Client: The target is a post-transcriptional regulator from Paenibacillaceae, possibly one domain of it: MDSTIEEMDGQELEEAIELLCCSKAEELRLVGYEHVTSKDVWNCISHKYEKHGVPQLHQLVNDILSLKATSFMNYMTLSAYRGSSF

The starting nanobody, numbered sequentially, is: QVQLVETGGGLVQPGGSLRLSCTASGFNFFLFAMNWVRQAPGKGLEWLSGIGGISGTIYYADSVKGRFTISRDNAKNTLYLQMNSLQPDDTAVYFCARGGRPGRIRDFDYWGQGTQVTVSS

In silico complex, binder last:
Amino acid sequence: MDSTIEEMDGQELEEAIELLCCSKAEELRLVGYEHVTSKDVWNCISHKYEKHGVPQLHQLVNDILSLKATSFMNYMTLSAYRGSSF
Amino acid sequence: QVQLVETGGGLVQPGGSLRLSCTASGFNFFLFAMNWVRQAPGKGLEWLSGIGGISGTIYYADSVKGRFTISRDNAKNTLYLQMNSLQPDDTAVYFCARGGRPGRIRDFDYWGQGTQVTVSS
């Protein structure tokens, strides 16, 4: 039994996570959010953990895969208000 | 609001050492790659070193390999650069920069204001 998962290159891991974010961004674009980027998805997902510390890898992957358009748009709306300083 | 604040710059004699710090706030520091970049007077930006967020993988430009050491303390949201054997050519403003994507450590989206390092006798 090969235990390569424990020996996986850290670069390969981060590239896989980036690919998941790209795939989710494409999904969101297909449902009508035409300007969504993988960076937007990453910011949305990483924000979730600000108060909870370091997520486990499987939790991070599941959160990216399960991110729904409504949850994403709620994040983008709140971030615009907070960042804009009405 | 992402903030990056560099400290630890100053005047140092040739051959000396300095340790720079970059304190981060407004984001989950652990998840983001972090980098050091410098700009010498009248020159363009030079990437020096980076450290992956999730992976912790460390990279150095050839120009500083062996003299500079990057590290991070995720519990303190702080990035470090230990600079040894400093020479006048190392005189520059040193910036902390956040990599905006997990798979691209050198795709910088936020920068600090920089800290001046001057190496002269």
């Amino acid at each position: 039994m090969d235990s390569t998962i424990e020996e996986m290159d850290g670069q390969e891991l981060e590239e896989a996570i980036e690919l998941l974010c790209c795939s989710k961004a494409e999904e969101l674009r297909l449902v009508g959010y035409e300007h969504v980027t993988s960076k937007d998805v990453w910011n949305c997902i990483s924000h979730k953990y600000e108060k909870h510390g370091v997520p486990q890898l499987h939790q991070l992957v599941n959160d990216i895969l399960s991110l729904k358009a409504t949850s994403f748009m709620n994040y983008m709306t709140l971030s615009a208000y907070r960042g804009s300083s009405f | 609001q992402v903030q990056l604040v560099e400290t630890g710059g100053g005047l140092v004699q040739p051959g000396g050492s300095l340790r720079l710090s970059c304190t981060a706030s407004g984001f989950n520091f652990f998840l983001f790659a972090m980098n050091w970049v410098r700009q010498a007077p009248g020159k363009g930006l030079e990437w020096l070193s980076g450290i992956g967020g999730i992976s912790g993988t460390i990279y150095y430009a050839d120009s500083v390999k062996g003299r500079f050491t990057i590290s991070r303390d995720n519990a303190k949201n702080t990035l470090y650069l230990q600079m040894n054997s400093l020479q006048p050519d190392d005189t520059a403003v040193y910036f902390c920069a956040r990599g905006g994507r997990p798979g691209r450590i050198r795709d910088f989206d936020y920068w600090g204001q920089g800290t001046q390092v001057t190496v002269s006798s």

Consultant: The structures and binding effects discussed here are all predicted, not measured.

Client: In the binder's CDR3, Arg101 rests against the target's Glu18 and Lys39. Would you expect R101K to destabilise the complex?

Consultant: Yes, it is likely destabilised. The candidate has no reliable predicted placement. Lysine keeps the charge, so the difference may lie in side-chain shape. The starting design remains the parent sequence.

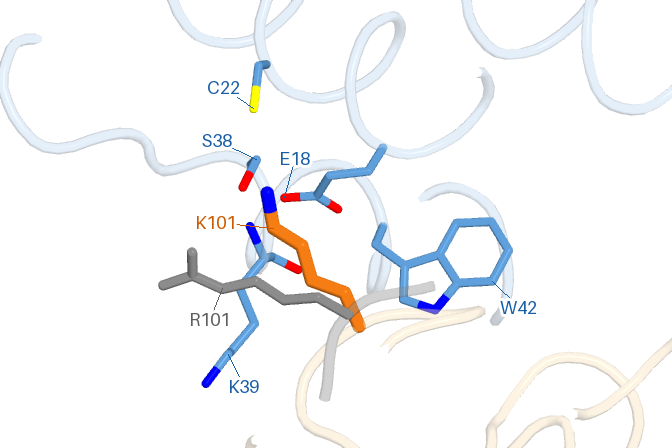
R101K is laid onto the parent's pose near target Glu18, Lys39 and Trp42, with the old side chain gray, the new one orange and target residues blue. These views use one predicted model apiece and draw its polar contacts as dashes; the discussion ignores those that don't recur across predictions.

Client: Binder Arg106, also in CDR3, has no lasting contact with the target. Would R106K raise or lower predicted binding?

Consultant: Lower it, most likely. The binding arrangement becomes uncertain, and the contacts don't explain why. Arg106 stays.

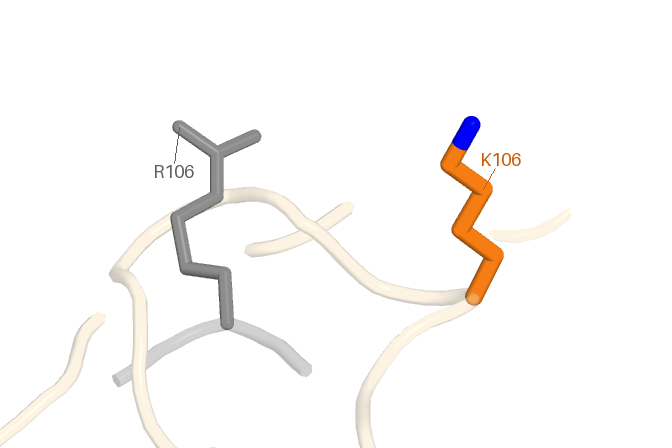
R106K is laid onto the parent's pose, with no target residue close enough to draw.

Client: In CDR2, Ser55 touches target Gly10 and Glu14, hydrogen-bonding to the latter through both backbone and side chain. Would the S55K candidate bind less well than the parent sequence?

Consultant: Yes, less well, by prediction, and its position is unresolved. Lysine might seem suited to a nearby glutamate, but a long, charged side chain may fit poorly against this helix.

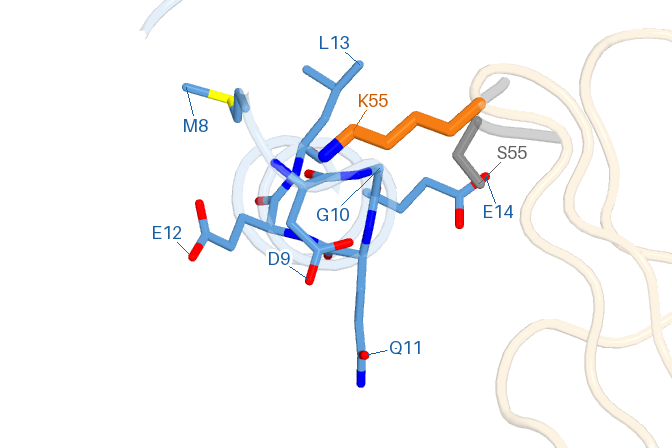
S55K is laid onto the parent's pose beside target Gly10, Gln11 and Glu14.

Client: Back to binder Arg101, against target Glu18 and Lys39. Would you expect R101G to destabilise the complex?

Consultant: No, it is likely stabilised. Gly101 only grazes target Trp42, but other binder residues gain contacts: Arg104 forms a salt bridge with target Glu18, Arg98 hydrogen-bonds to target Asn43, and the Leu31 backbone bonds to Trp42, though Leu31 leaves target Pro55. Removing a long, positive side chain beside Lys39 may let the loop settle and its neighbours engage. R101G joins the parent sequence.

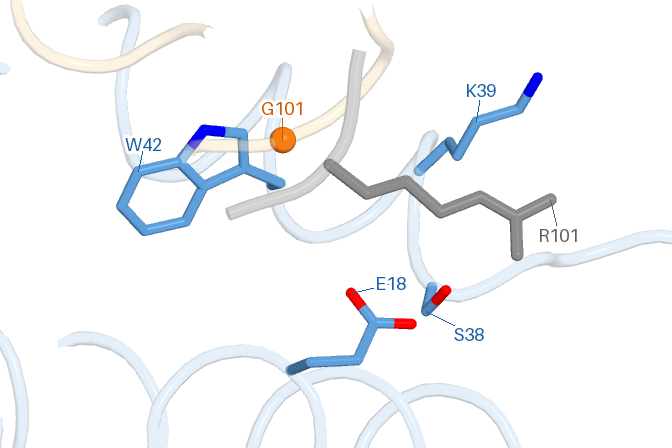
R101G is shown with target Glu18, Lys39 and Trp42.

Client: Binder Arg98 now has that hydrogen bond to target Asn43. Would R98D be expected to raise or lower binding?

Consultant: Lower it sharply, most likely. No dependable binding mode emerges. Aspartate is probably too short to reach Asn43, and it brings negative charge toward an already acidic target.

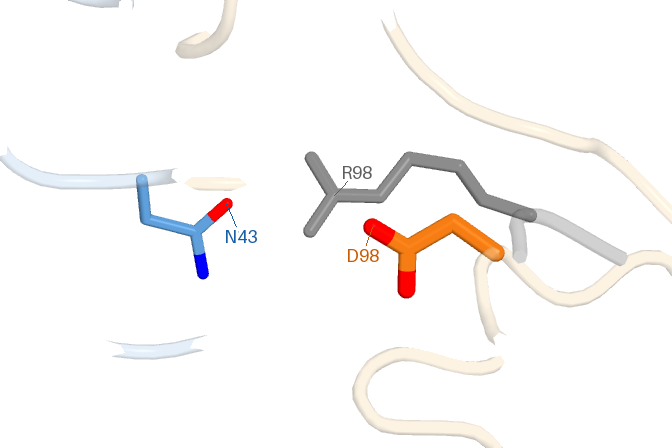
R98D is shown with target Asn43.

Client: In CDR1, Phe32 lies against target Trp42 and Ser46. Would the F32R candidate bind less well?

Consultant: Yes, it is predicted to bind far less well, with no settled position on the target. An aromatic ring suits the broad, nonpolar surface of tryptophan, whereas arginine's charge is probably costly to bury there.

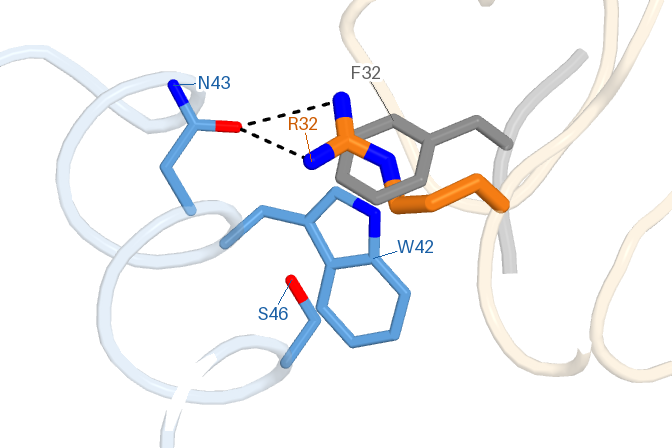
F32R is shown with target Trp42, Asn43 and Ser46.

Client: Gly103 in CDR3 just brushes target Glu14. Would you expect G103K to destabilise the complex?

Consultant: Yes, it is likely destabilised severely. The candidate can't be placed reliably, despite the acidic residues available to lysine. The loop may need glycine's small size or its unusual backbone angles.

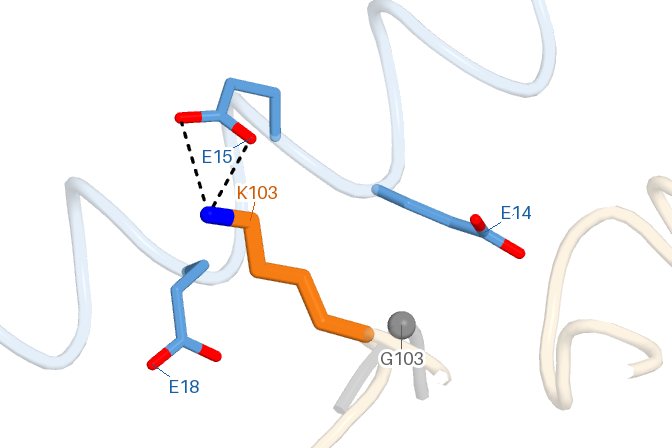
G103K is shown with target Glu14, Glu15 and Glu18.

Client: The binder's Gly53, in CDR2, hydrogen-bonds through its backbone to target Glu14. Would G53R raise or lower predicted binding?

Consultant: Lower it greatly, most likely. How this candidate sits is unclear. Arginine may crowd the spot where the backbone approaches Glu14, outweighing any attraction between their charges.

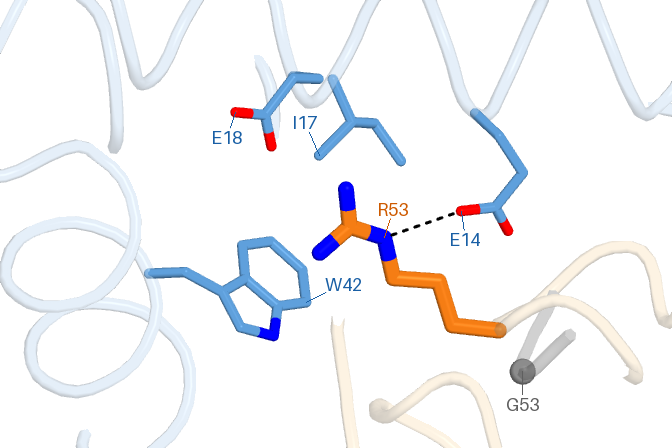
G53R is shown with target Glu14, Ile17, Glu18 and Trp42.

Client: Asp107 in CDR3 lies against target Lys39 and forms a salt bridge with it. Would the D107Y candidate bind less well?

Consultant: Yes, far less well in the predictions, which give no trustworthy arrangement. Tyrosine removes the negative charge paired with Lys39 and adds bulk, and either could be responsible.

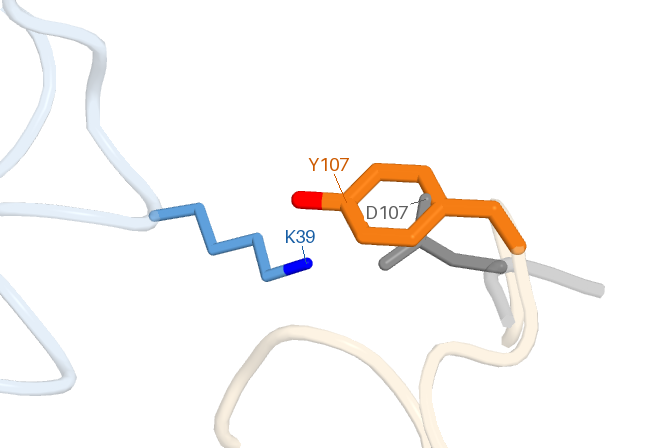
D107Y is shown with target Lys39.

Client: Phe30 in CDR1 touches the target's Gly53 and Val54. Would you expect F30M to destabilise the complex?

Consultant: No, it is likely stabilised. Met30 keeps only the Val54 contact, while binder Leu31 now reaches that valine too. Flexible, nonpolar methionine may accommodate this target loop better than a rigid ring. The parent sequence now carries R101G+F30M.

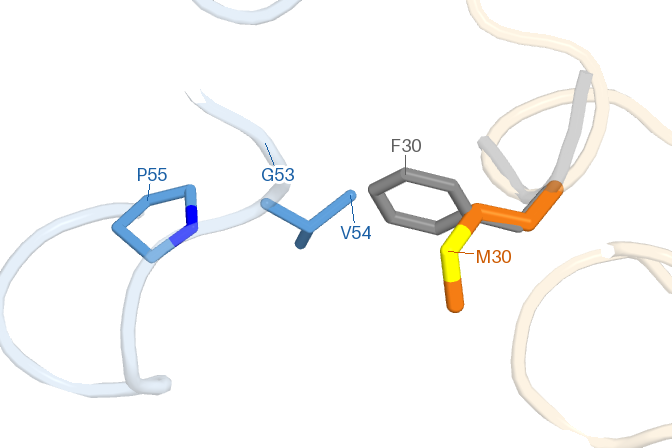
F30M is shown with target Gly53, Val54 and Pro55.

Client: Tyr59 in CDR2 hydrogen-bonds to target Gln11. Would Y59V be expected to raise or lower binding?

Consultant: Neither; it would likely leave binding about unchanged. Val59 makes no persistent contact, which suggests that the hydrogen bond is worth little, perhaps because water can replace it. The parent sequence keeps tyrosine.

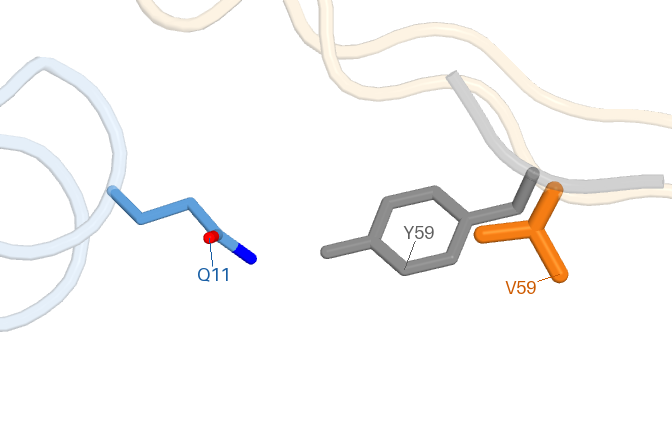
Y59V is shown with target Gln11.

Client: Binder Gly103 still makes only glancing contact with target Glu14. Would the G103F candidate bind less well?

Consultant: Yes, predicted binding is far weaker, with no clear docking position. Since both a charged chain and an aromatic ring fare badly, the likely problem is space or backbone shape.

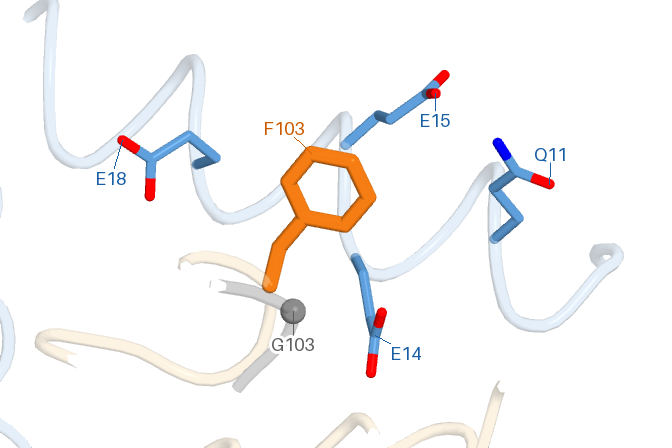
G103F is shown with target Gln11, Glu14, Glu15 and Glu18.

Client: Phe27 in CDR1 lightly touches target Glu50. Would you expect F27L to destabilise the complex?

Consultant: Yes, it is likely destabilised. Leu27 has no regular target partner. Binder Asn28, Met30 and Leu31 gain contacts with target Ser46, Gly53 and Tyr49 respectively, but binder Tyr59 loses target Gln11 and binder Pro102 loses target Glu14. The phenylalanine may support CDR1's shape, so that replacing it shifts the whole interface.

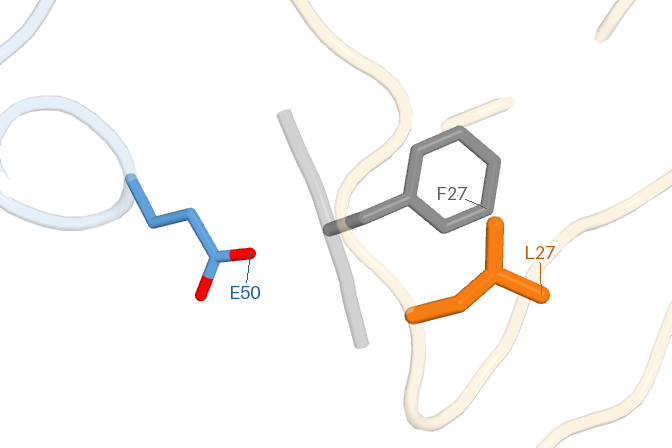
F27L is shown with target Glu50.

Client: Ile54 in CDR2 nestles against target Leu13 and Glu14, with a backbone hydrogen bond to Glu14. Would I54L raise or lower predicted binding?

Consultant: Neither; binding likely stays about the same. Leucine preserves those contacts, so either nonpolar shape seems to serve. Isoleucine stays in the parent sequence.

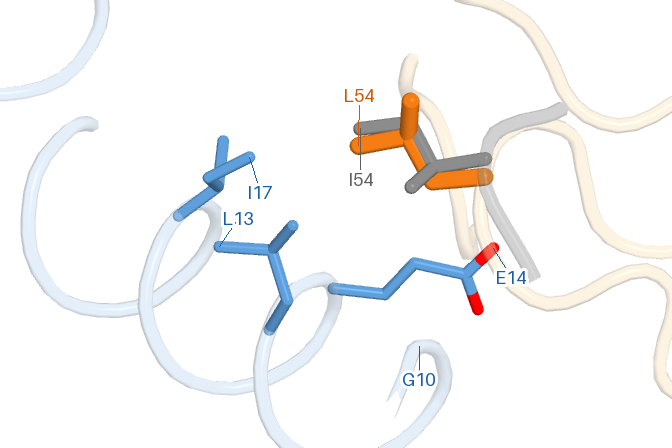
I54L is shown with target Gly10, Leu13, Glu14 and Ile17.

Client: Binder Arg104 forms a salt bridge with target Glu18, hydrogen-bonds to target Ser38 and lies against the target's likewise positive Lys39. Would the R104N candidate bind less well?

Consultant: Yes, it is expected to bind less well. Asn104 makes just a hydrogen bond to Glu18. Any relief from repulsion by Lys39 apparently fails to repay the lost salt bridge and reach.

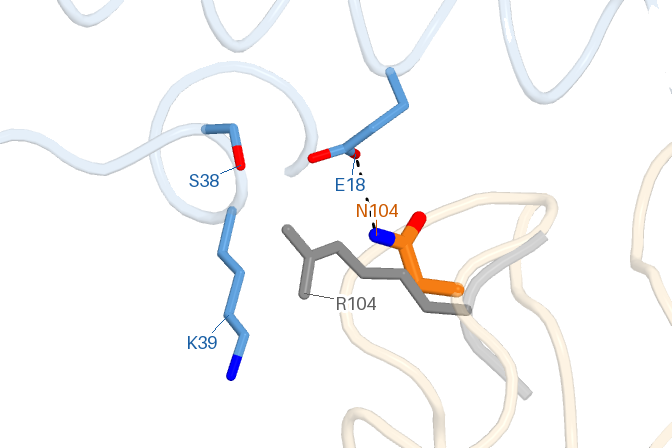
R104N is shown with target Glu18, Ser38 and Lys39.

Client: Asn28 in CDR1 hydrogen-bonds to the backbone of target Tyr49. Would you expect N28I to destabilise the complex?

Consultant: No, it is likely stabilised. Ile28 gives up the hydrogen bond and fits against target Tyr49, Glu50 and Val54. Covering this partly nonpolar patch is probably worth more than a polar bond that competes with water. The parent sequence becomes R101G+F30M+N28I.

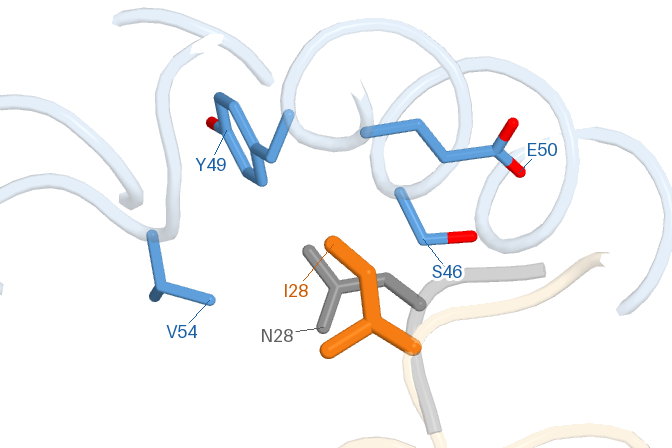
N28I is shown with target Tyr49, Glu50 and Val54.

Client: Pro102 in CDR3 sits against target Glu14, Ile17 and Trp42. Would P102I be expected to raise or lower binding?

Consultant: Lower it by a lot, most likely. Ile102 keeps those partners and even adds a backbone hydrogen bond to target Glu18. However, binder Thr57 loses its packing against target Gln11, and binder Arg104 moves away from target Lys39. Proline's ring may hold the loop in a shape that positions other residues.

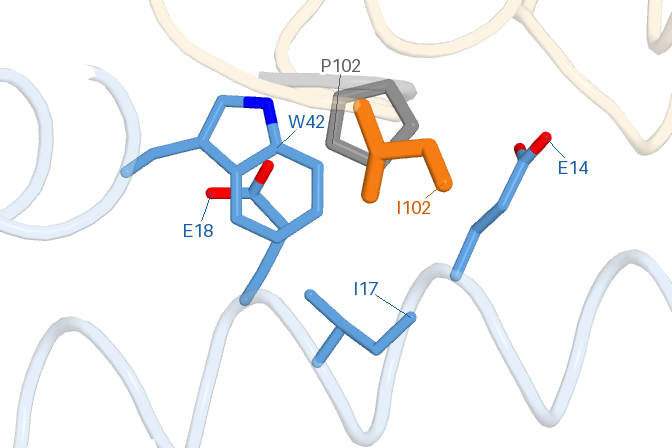
P102I is shown with target Glu14, Ile17, Glu18 and Trp42.

Client: Binder Ile54 now touches target Gly10, Leu13 and Glu14, with its backbone still bonded to Glu14. Would the I54N candidate bind less well?

Consultant: Yes, far less well, as modelled. Asn54 retains the backbone bond but loses the packing. Neighbouring Ser55 also loses its contacts with target Gly10 and Gln11 and its backbone bond to Glu14. Given that leucine is tolerated, a hydrophobic side chain here probably anchors CDR2.

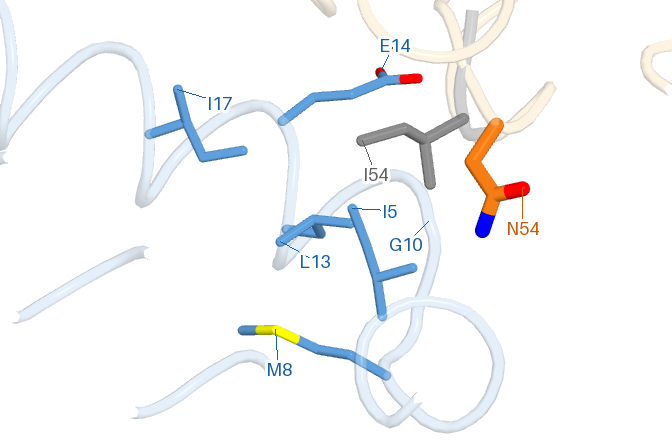
I54N is shown with target Gly10, Leu13, Glu14 and Ile17.

Client: Binder Ser55 lies against target Gly10 and Gln11, with backbone and side-chain hydrogen bonds to target Glu14. Would you expect S55H to destabilise the complex?

Consultant: No, stability likely stays about the same. His55 touches Gly10 and Glu14 and keeps the backbone bond. Binder Gly56 and Thr57 gain backbone bonds to Glu14, and Thr57 bonds to the Gln11 backbone. Meanwhile, binder Ile54 lets go of Glu14, and binder Ile28 leaves target Val54. The gains and losses seem to cancel, and serine stays.

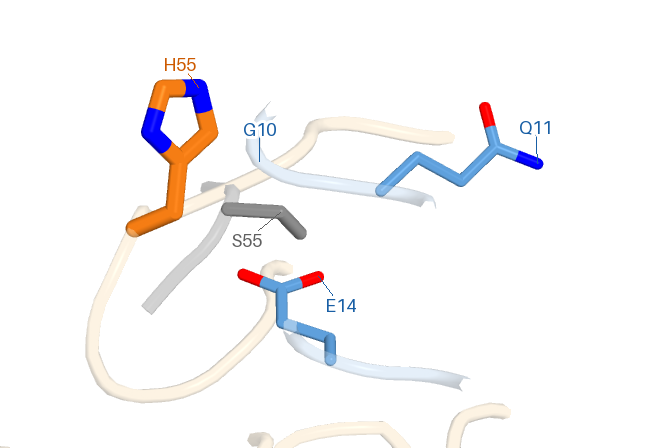
S55H is shown with target Gly10, Gln11 and Glu14.

Client: Which design comes out best overall?

Consultant: The one carrying N28I+F30M+R101G. It is predicted to bind far better than the starting design, although confidence in its modelled interface is only moderate. Its sequence is: QVQLVETGGGLVQPGGSLRLSCTASGFIFMLFAMNWVRQAPGKGLEWLSGIGGISGTIYYADSVKGRFTISRDNAKNTLYLQMNSLQPDDTAVYFCARGGGPGRIRDFDYWGQGTQVTVSS

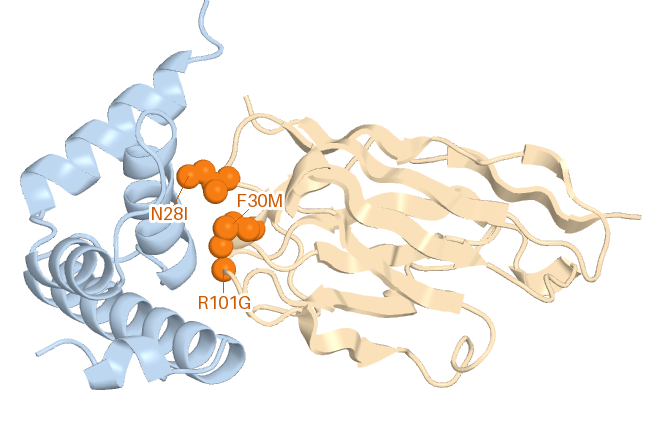
The whole final complex is shown with the target pale blue, the binder pale orange and the N28I+F30M+R101G substitutions as orange spheres.

Client: What does this target want from a binder?

Consultant: In CDR1, the predictions favor nonpolar side chains. Ile28 covers target Tyr49, Glu50 and Val54, while Leu31 and Phe32 meet target Trp42 and Ser46. Methionine is preferred to phenylalanine at binder position 30, but phenylalanine to leucine at 27.

In CDR2, they favor a backbone that can hydrogen-bond to target Glu14, with glycine at binder position 53 and isoleucine or leucine at 54. Position 55 accepts serine or histidine, and 59 accepts tyrosine or valine.

In CDR3, they favor Gly101, Pro102 and Gly103, probably for loop shape, with the proline against target Ile17 and Trp42. Charged side chains flank that stretch: Arg98 pairs with target Asn43, Arg104 with target Glu18, and Asp107 with target Lys39.

The predictions argue against large side chains at binder positions 53 and 103, polar or charged replacements for Phe32 and Ile54, and giving up the proline or those flanking charges. They also disfavor lysine at 55, 101 and 106. Although the target is acidic, every substitution here that adds a lysine or arginine in place of a neutral residue lowers predicted binding, so positive charge seems to help only where the side chain also fits.